# Minibinder design review: Csm2

The target is the bacterial CRISPR system Cms protein Csm2.

Target sequence: MNNINVQEKVEKYQNDKRYAVTTTQLRLLLSNAIIIKNKIQVETRKGDEISVKLANEIKYLLVKHIYQCGREPKVKNFDKEFHISEKIKEIGNSAKKFNDFYRYLEEIVAYMKYYESDK

Starting binder sequence: QSEDEKEEIEKELEEMASIAFKILEILLKMLDNNEDDEEAQEEIFDIMDYAMEIMDYLYEALAEVEQ

The predicted pose of the binder on its target:
Amino acid sequence: MNNINVQEKVEKYQNDKRYAVTTTQLRLLLSNAIIIKNKIQVETRKGDEISVKLANEIKYLLVKHIYQCGREPKVKNFDKEFHISEKIKEIGNSAKKFNDFYRYLEEIVAYMKYYESDK
Amino acid sequence: QSEDEKEEIEKELEEMASIAFKILEILLKMLDNNEDDEEAQEEIFDIMDYAMEIMDYLYEALAEVEQ
Repeated sequence: MNNINVQEKVEKYQNDKRYAVTTTQLRLLLSNAIIIKNKIQVETRKGDEISVKLANEIKYLLVKHIYQCGREPKVKNFDKEFHISEKIKEIGNSAKKFNDFYRYLEEIVAYMKYYESDK
Repeated sequence: QSEDEKEEIEKELEEMASIAFKILEILLKMLDNNEDDEEAQEEIFDIMDYAMEIMDYLYEALAEVEQ
């Protein structure tokens, strides 16, 4: 029941808006992730293994995220709460694991927007 | 530009991006190795800023060559 856990985690995480990251602060991560998702969708391949070029783009996504964590404490706290860096590291060259990561991130953002507008 | 020239430029840009990315991988390892050293972390992040500017430029250039 990963969706149930994500919704509950976001609700609790959002209880202190001064502590919680905003969807605006996650814009860089989201925009970089969607570009990679679209490239994976159109890549011609057999099976689950993505190209070296796309795997390197995922590694660069991790670099950019870790950099943002170092510069923005709220993004670092978000990373620790939702294990974003860990999940990106686990993707390797797997299209399925990237899509699972993207879905996870998308669910978090959707619930964040829901609870932001609720207040 | 001819198709051969575009392919050669793309290859050169990809090679440069590979080098810049290897530098970034080293910097990530340095962050892990210096987890409790705030001063080292700040210096490493400052270096990463330059390397990421190079990577961003190279990816933009690659996107233009593909057009």

All structures and outcomes here are a structural model's predictions, unverified by experiment.

## 1. Binder positions 21 and 31

Mutating Phe21 to Lys and Leu31 to Ile sends predicted affinity sharply down from the starting design. Both sit in the first helix, where Phe21 rests against target Lys59 and Tyr60 and Leu31 only grazes target Ile66. The variant has no reliable placement on the target. Trading a ring for a positive charge beside a lysine is the likelier problem, though neither mutation is tested alone.

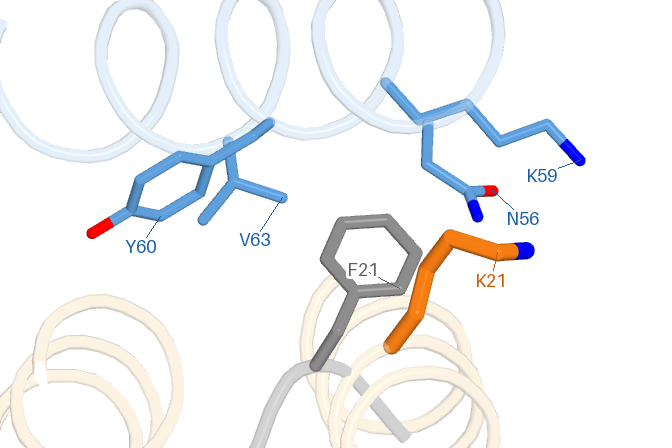
Phe21 to Lys near target Lys59 and Tyr60, with the old side chain gray, the new one orange and target residues blue. Dashes in these pictures mark polar contacts in a single prediction; the description keeps to bonds found in a majority of the models.

## 2. Binder position 45

As a result of Phe45 to Leu, a great deal of predicted affinity is gained. In the second helix, Phe45 lies against target Tyr67 and Gly70. Leucine keeps both and adds target Arg71, while binder Phe21 now reaches target Val63. A smaller hydrophobic side chain may let the helices seat more closely. This becomes the running best.

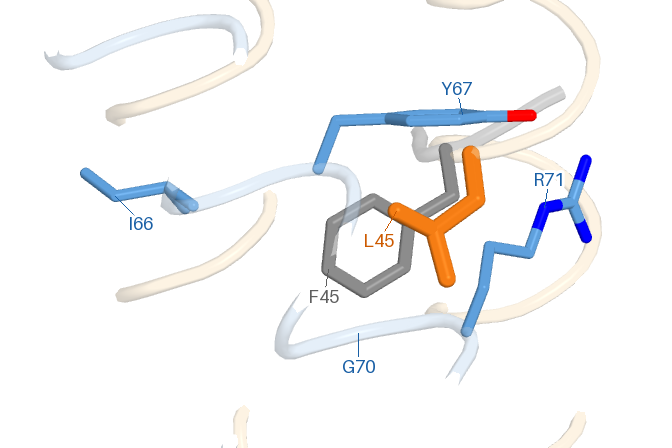
Phe45 to Leu beside target Tyr67, Gly70 and Arg71.

## 3. Binder positions 24, 45, 56 and 59

With Leu24 to Ala, Leu45 to Glu, Asp56 to Glu and Tyr59 to Arg, the modelled grip is far looser than before. In the running best, Leu24, Asp56 and Tyr59 all meet target Tyr60, and Leu45 covers target Tyr67. No dependable binding geometry emerges, plausibly because hydrophobic cover is stripped from both tyrosines at once.

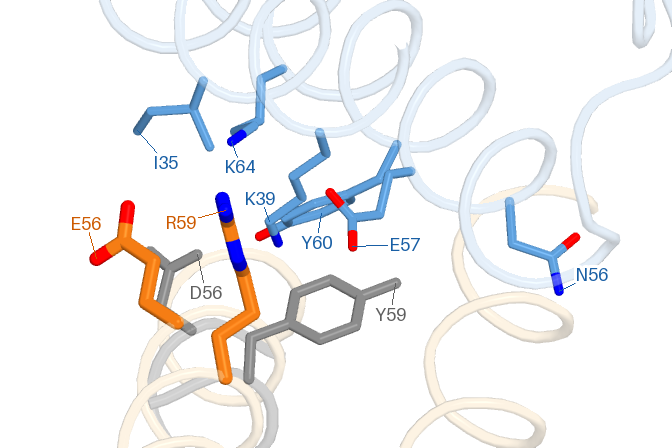
Tyr59 to Arg and Asp56 to Glu near target Tyr60, with the variant laid onto the earlier pose.

## 4. Binder positions 10, 14, 52 and 66

Glu10 to Gln, Glu14 to Thr, Met52 to Gly and Glu66 to Arg together bring a steep drop in predicted affinity. Glu10 and Glu66 originally form salt bridges with target Lys53, which Glu14 brushes. Met52 spans target Val63, Lys64 and Tyr67. The model cannot place the variant with confidence. Glycine removes central packing and favors helices poorly, while arginine could repel the lysine; either may contribute.

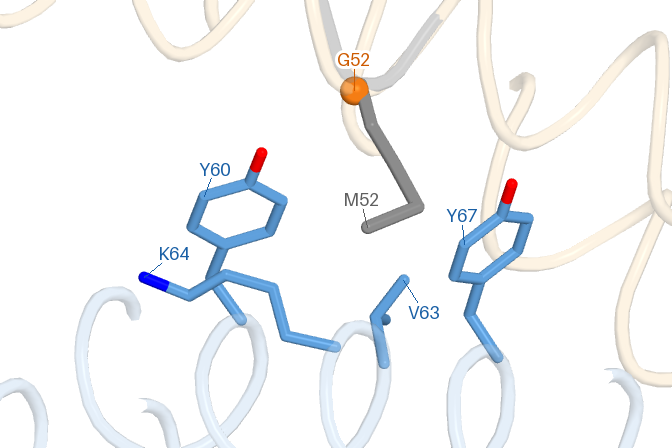
Met52 to Gly near target Tyr60, Val63, Lys64 and Tyr67, with the variant laid onto the earlier pose.

## 5. Binder positions 31, 45, 46 and 49

As a result of Leu31 to Phe, Leu45 to Glu, Asp46 to Glu and Asp49 to Glu, much predicted affinity is lost. Before mutation, Leu31 skims target Ile66, Asp46 pairs with target Arg71, and Leu45 and Asp49 lie on target Tyr67. Afterward the docking is uncertain. As in trial 3, a charge replaces Leu45, and the cost of burying it is a plausible but unisolated cause.

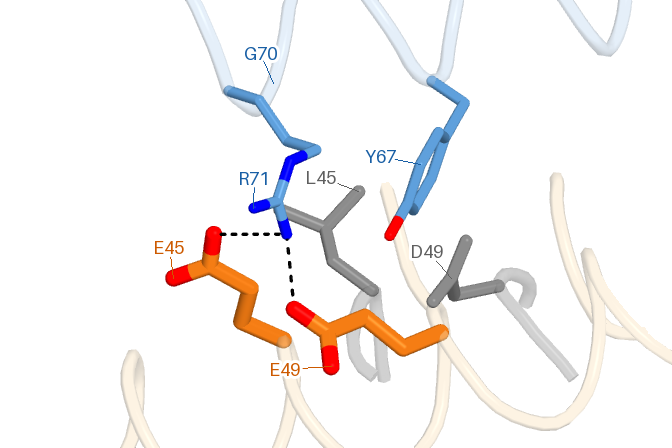
Leu45 to Glu and Asp49 to Glu near target Tyr67, Gly70 and Arg71.

## 6. Binder positions 52 and 55

The Met52 to Gln, Met55 to Trp variant's predicted grip is much looser than before. Gln52 keeps the backbone hydrogen bond with target Tyr60 and still meets target Tyr67, but gives up target Val63 and Lys64. Trp55 lies against Tyr60 as methionine does. Binder Tyr59 moves from that ring to target Glu57, and binder Glu42 loses its salt bridge to target Arg71. A polar amide may be a poor central filler, although tryptophan's bulk could also be responsible.

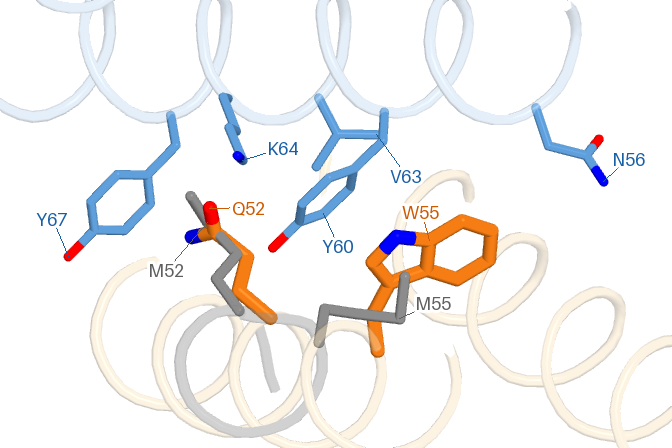
Met52 to Gln and Met55 to Trp around target Tyr60, Val63 and Tyr67.

## 7. Binder position 66

Mutating Glu66 to Ala leaves predicted affinity flat. The salt bridge from the binder's C-terminal end to target Lys53 disappears, and alanine makes no lasting contact. Exposed ion pairs often contribute little because water competes for both charges, which may apply here. The running best keeps Glu66.

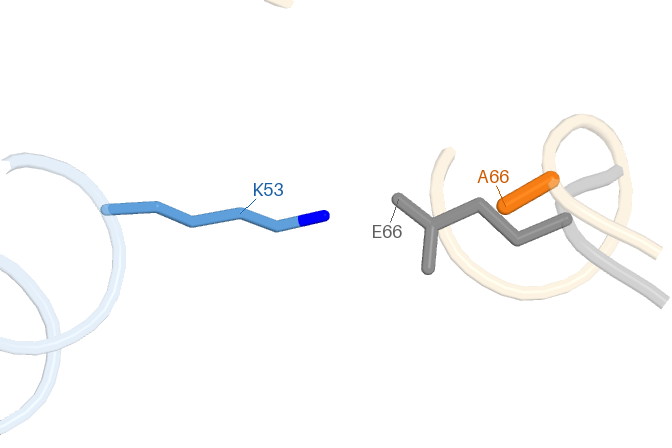
Glu66 to Ala near target Lys53.

## 8. Binder position 45

As a result of Leu45 to Gly, predicted affinity falls heavily. Packing against target Tyr67, Gly70 and Arg71 gives way to a backbone hydrogen bond with Tyr67. Binder Glu42 and Asp46 lose their salt bridges to Arg71, and binder Asp49 leaves Tyr67. The leucine appears to support the polar contacts around it, and glycine may also loosen the helix.

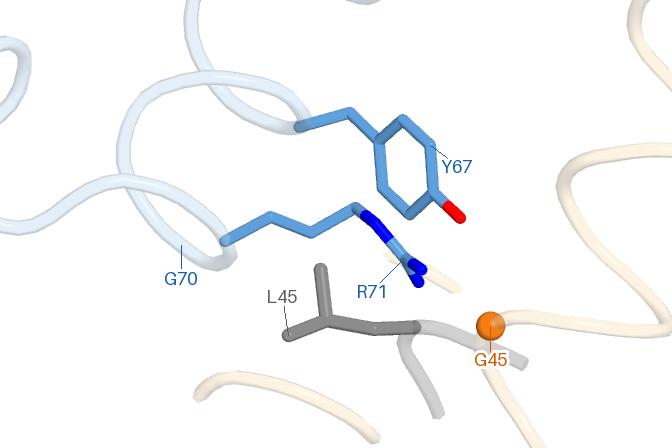
Leu45 to Gly beside target Tyr67, Gly70 and Arg71.

## 9. Binder positions 28, 31, 46 and 66

With Leu28 to Ser, Leu31 to Met, Asp46 to Glu and Glu66 to Asn, the computed grip is far looser than before. The binder shifts: Ser28 hydrogen bonds to target Lys76 instead of packing against target Ile66, and Met31 grazes target Gly70. Glu46 no longer pairs with target Arg71, and Asn66 merely rests on target Lys53. Binder Phe21 and Leu24 both leave target Tyr60. Losing hydrophobic character at 28 may let the first helix slide.

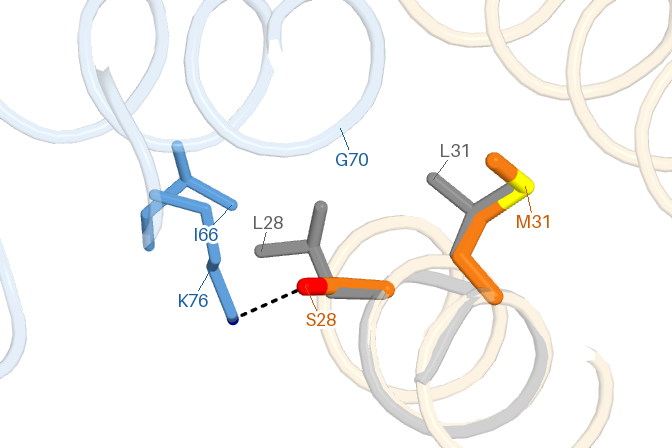
Leu28 to Ser and Leu31 to Met near target Ile66, Gly70 and Lys76, with the old binder laid onto the new pose.

## 10. Binder positions 28 and 45

Leu28 to Val with Leu45 to Ile moves predicted affinity down. Both side chains keep their target partners, Ile66 for position 28 and Tyr67, Gly70 and Arg71 for 45. However, binder Glu42 and Glu66 lose their salt bridges to target Arg71 and Lys53. Branching close to the backbone may alter the fit, but the contacts do not say which mutation matters.

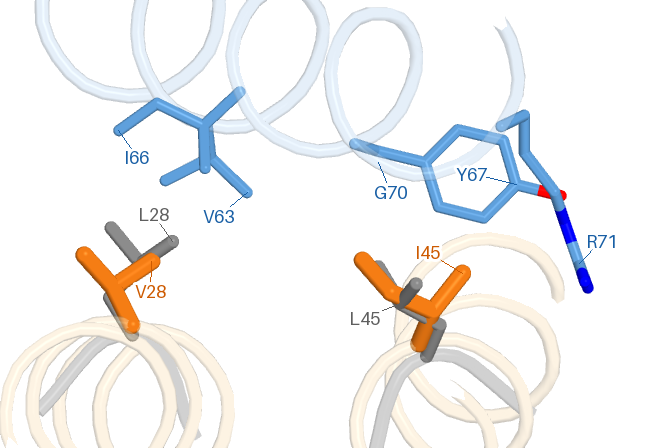
Leu45 to Ile and Leu28 to Val near target Ile66, Tyr67, Gly70 and Arg71.

## 11. Binder positions 17 and 59

As a result of Ala17 to Ile and Tyr59 to Phe, predicted affinity is gained. Ile17 lightly touches target Asn56, where alanine makes no stable contact. Phe59 keeps target Tyr60 and adds Asn56. Binder Phe21 also reaches Asn56 and binder Glu25 pairs with target Lys59, although binder Phe21 and Leu24 release target Val63 and Tyr60, respectively. More nonpolar cover around Asn56 may explain the gain. Both mutations enter the running best.

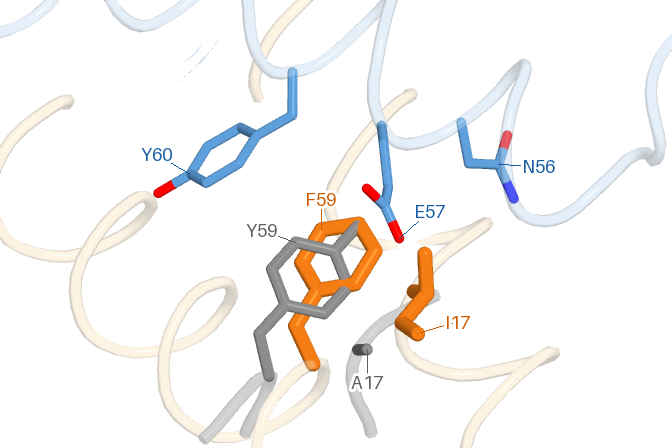
Tyr59 to Phe and Ala17 to Ile near target Asn56, Glu57 and Tyr60.

## 12. Binder positions 28 and 41

The Leu28 to Val, Gln41 to Lys variant's modelled grip is no tighter or looser than before. Valine keeps target Ile66, and Lys41 just reaches target Gly70 from a position previously out of contact. Neither is kept. Tolerance of valine here points toward Ile45 as the cost in trial 10, though the backgrounds differ.

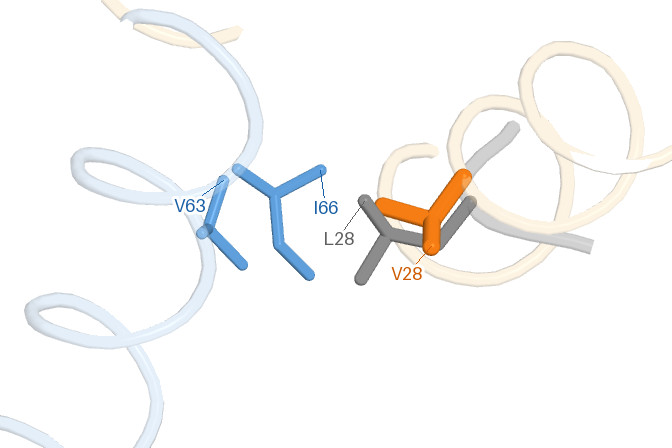
Leu28 to Val beside target Val63 and Ile66.

## 13. Binder positions 14, 21, 25 and 55

Glu14 to Met, Phe21 to Leu, Glu25 to Phe and Met55 to Gln together move predicted affinity up. Met14 adds packing against target Val52 and Lys53. Phe25 exchanges a salt bridge with target Lys59 for packing across target Lys59, Leu62 and Val63. Leu21 retains target Asn56, Lys59 and Tyr60, and Gln55 retains Tyr60. Binder Leu24, Leu28 and Leu62 also pick up target Tyr60, Val63 and Lys53, respectively. A longer hydrophobic face probably helps, since even lysine offers a nonpolar stem to pack against. No mutation is isolated, and all four join the running best.

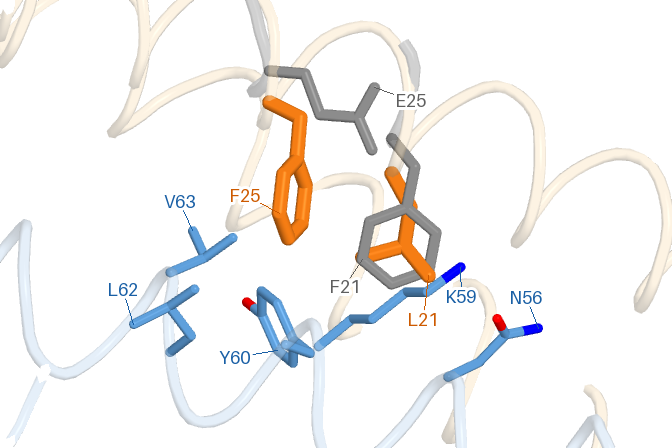
Phe21 to Leu and Glu25 to Phe against target Asn56, Lys59, Tyr60, Leu62 and Val63.

## 14. Binder positions 8, 28, 33 and 36

As a result of Glu8 to Ala, Leu28 to Val, Asn33 to Asp and Asp36 to Asn, predicted affinity is neither gained nor lost. Positions 8 and 33 in the first helix and 36 in the loop stay clear of the target. The shorter Val28 releases target Val63 but holds Ile66. The running best stands.

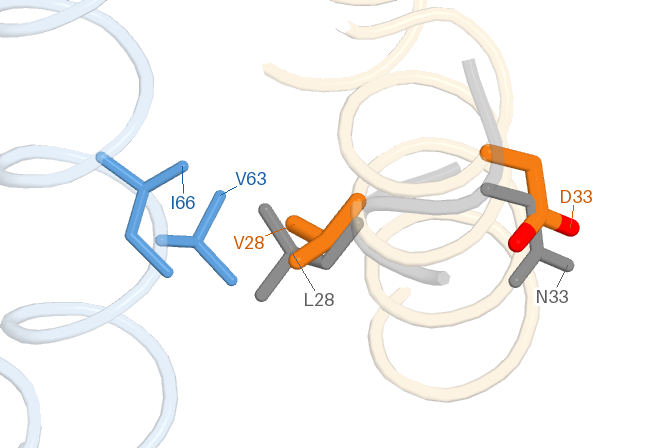
Leu28 to Val and Asn33 to Asp, with target Val63 and Ile66.

## 15. Binder position 59

The Phe59 to Trp variant's predicted grip is about as tight as before. The larger ring keeps target Asn56, Glu57 and Tyr60 and extends to target Lys53. There is apparently room for it, but the extra contact brings no clear benefit, so Phe59 stays.

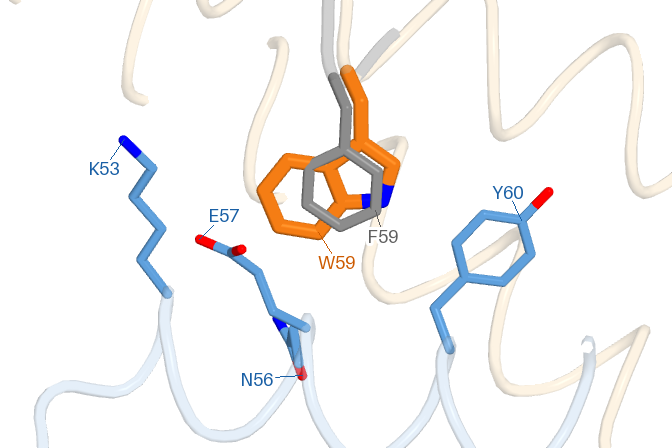
Phe59 to Trp beside target Lys53, Asn56, Glu57 and Tyr60.

## 16. Binder position 28

Leu28 to Val alone leaves predicted affinity level. Contact with target Ile66 persists while contact with target Val63 goes. Binder Leu24, Phe25 and Met52 still cover Val63, which may make leucine's extra reach dispensable. The running best keeps Leu28.

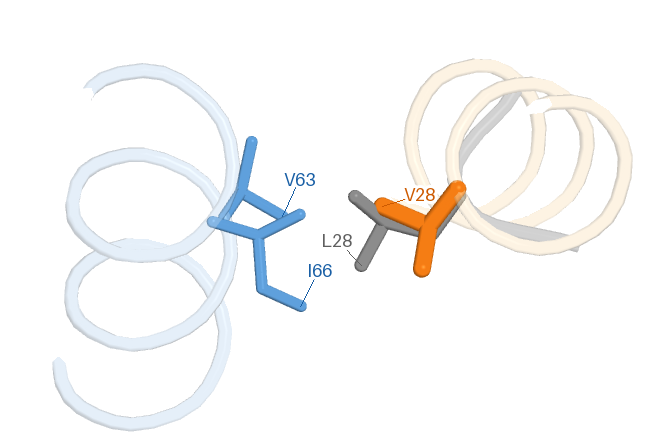
Leu28 to Val next to target Val63 and Ile66.

## 17. Binder positions 25, 52, 59 and 62

As a result of Phe25 to Met, Met52 to Asn, Phe59 to Leu and Leu62 to Asp, predicted affinity drops sharply. Met25 only brushes target Lys59 and Val63. Asn52 keeps the backbone hydrogen bond with target Tyr60 but none of methionine's packing, and Leu59 retains only Tyr60. Asp62 trades packing on target Lys53 for a salt bridge, and binder Glu10 also pairs with that lysine. The new ion pairs seem unable to offset so much lost nonpolar contact.

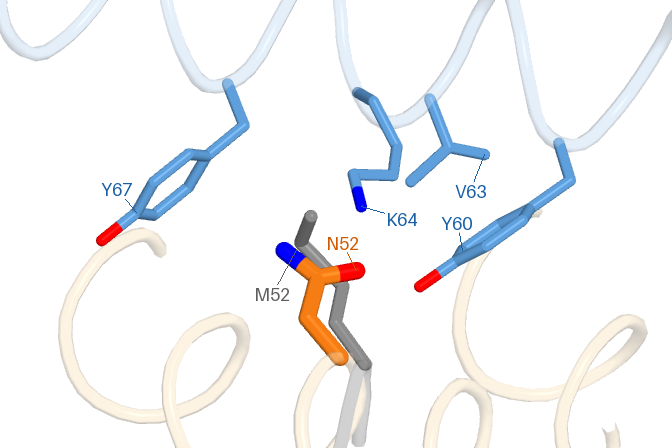
Met52 to Asn near target Tyr60, Val63, Lys64 and Tyr67.

## 18. Binder positions 24 and 28

With Leu24 to Pro and Leu28 to His, the modelled grip is much looser than before. Pro24 keeps target Val63 but loses Tyr60, His28 keeps target Ile66 but loses Val63, and the binder changes position. Proline probably distorts the first helix, and histidine may be too polar for this patch.

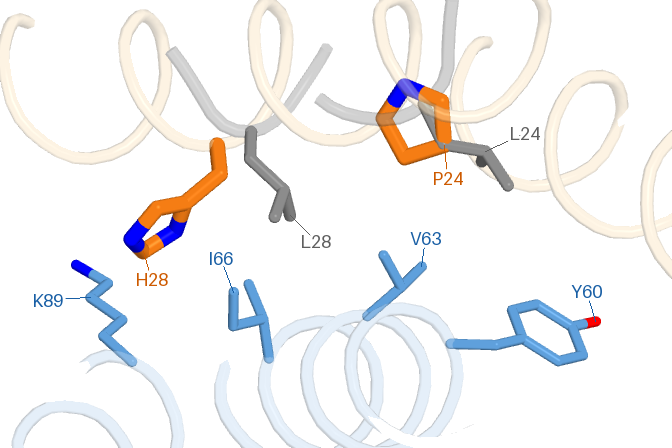
Leu28 to His and Leu24 to Pro near target Tyr60, Val63 and Ile66.

## 19. Binder positions 28, 32, 49 and 59

Leu28 to Val, Asp32 to Ala, Asp49 to Glu and Phe59 to Trp together leave predicted affinity flat. Val28 and Trp59 behave as they do singly, and position 32 stays off the interface. Glu49 preserves aspartate's hydrogen bond and packing with target Tyr67 and its salt bridge with target Arg71, suggesting that either acid fits. Binder Met14 loses target Val52. None of these mutations is kept.

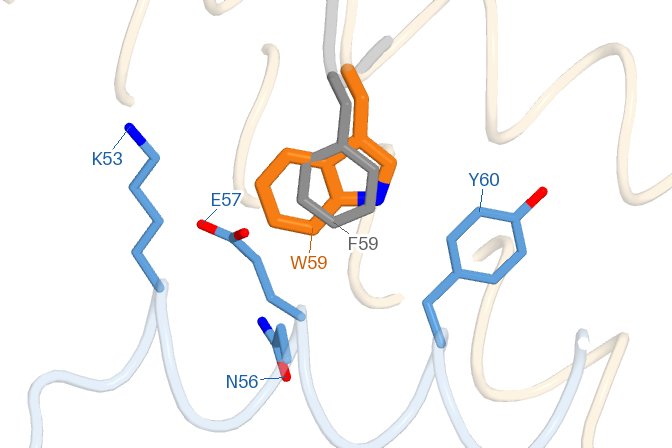
Phe59 to Trp against target Lys53, Asn56, Glu57 and Tyr60.

## The best design and what the target wants

The best design comes from trial 13. It carries Glu14 to Met, Ala17 to Ile, Phe21 to Leu, Glu25 to Phe, Phe45 to Leu, Met55 to Gln and Tyr59 to Phe. Its modelled interface is confident, and its predicted binding is far better than the starting design's.

Final sequence: QSEDEKEEIEKELMEMISIALKILFILLKMLDNNEDDEEAQEEILDIMDYAMEIQDYLFEALAEVEQ

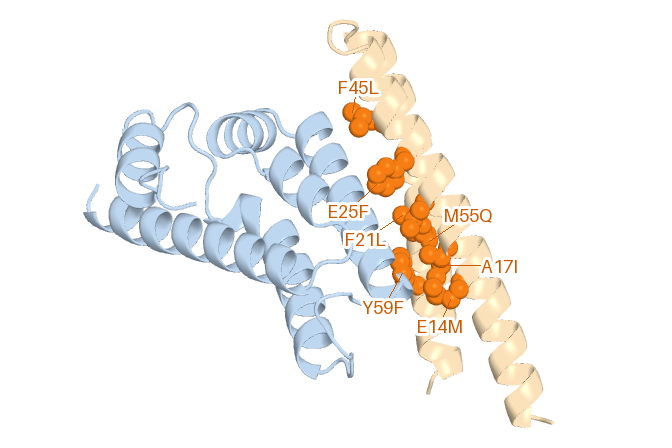
The whole final complex, with the target pale blue, the binder pale orange and side chains that differ from the start as orange spheres.

The predictions favor continuous hydrophobic cover over target Tyr60, Val63, Ile66 and Tyr67. The clearest preference is leucine at binder position 45, which beats both phenylalanine and glycine in single mutations. Methionine is favored at binder position 52, although its unsuccessful replacements all come with other mutations. In the binder's first helix, the favored set is Met14, Ile17, Leu21, Leu24 and Phe25, with leucine or valine at 28. Binder position 59 takes phenylalanine or tryptophan.

Polar groups suit the margins: binder Asp56 hydrogen bonds to target Tyr60, and acids at binder positions 42, 46 and 49 pair with target Arg71. The salt bridge to target Lys53 from binder Glu66 appears optional. The predictions argue against glycine or proline in the contacting helices, against charged or polar side chains at binder positions 21, 28, 45 and 52, and against trading broad packing for exposed salt bridges.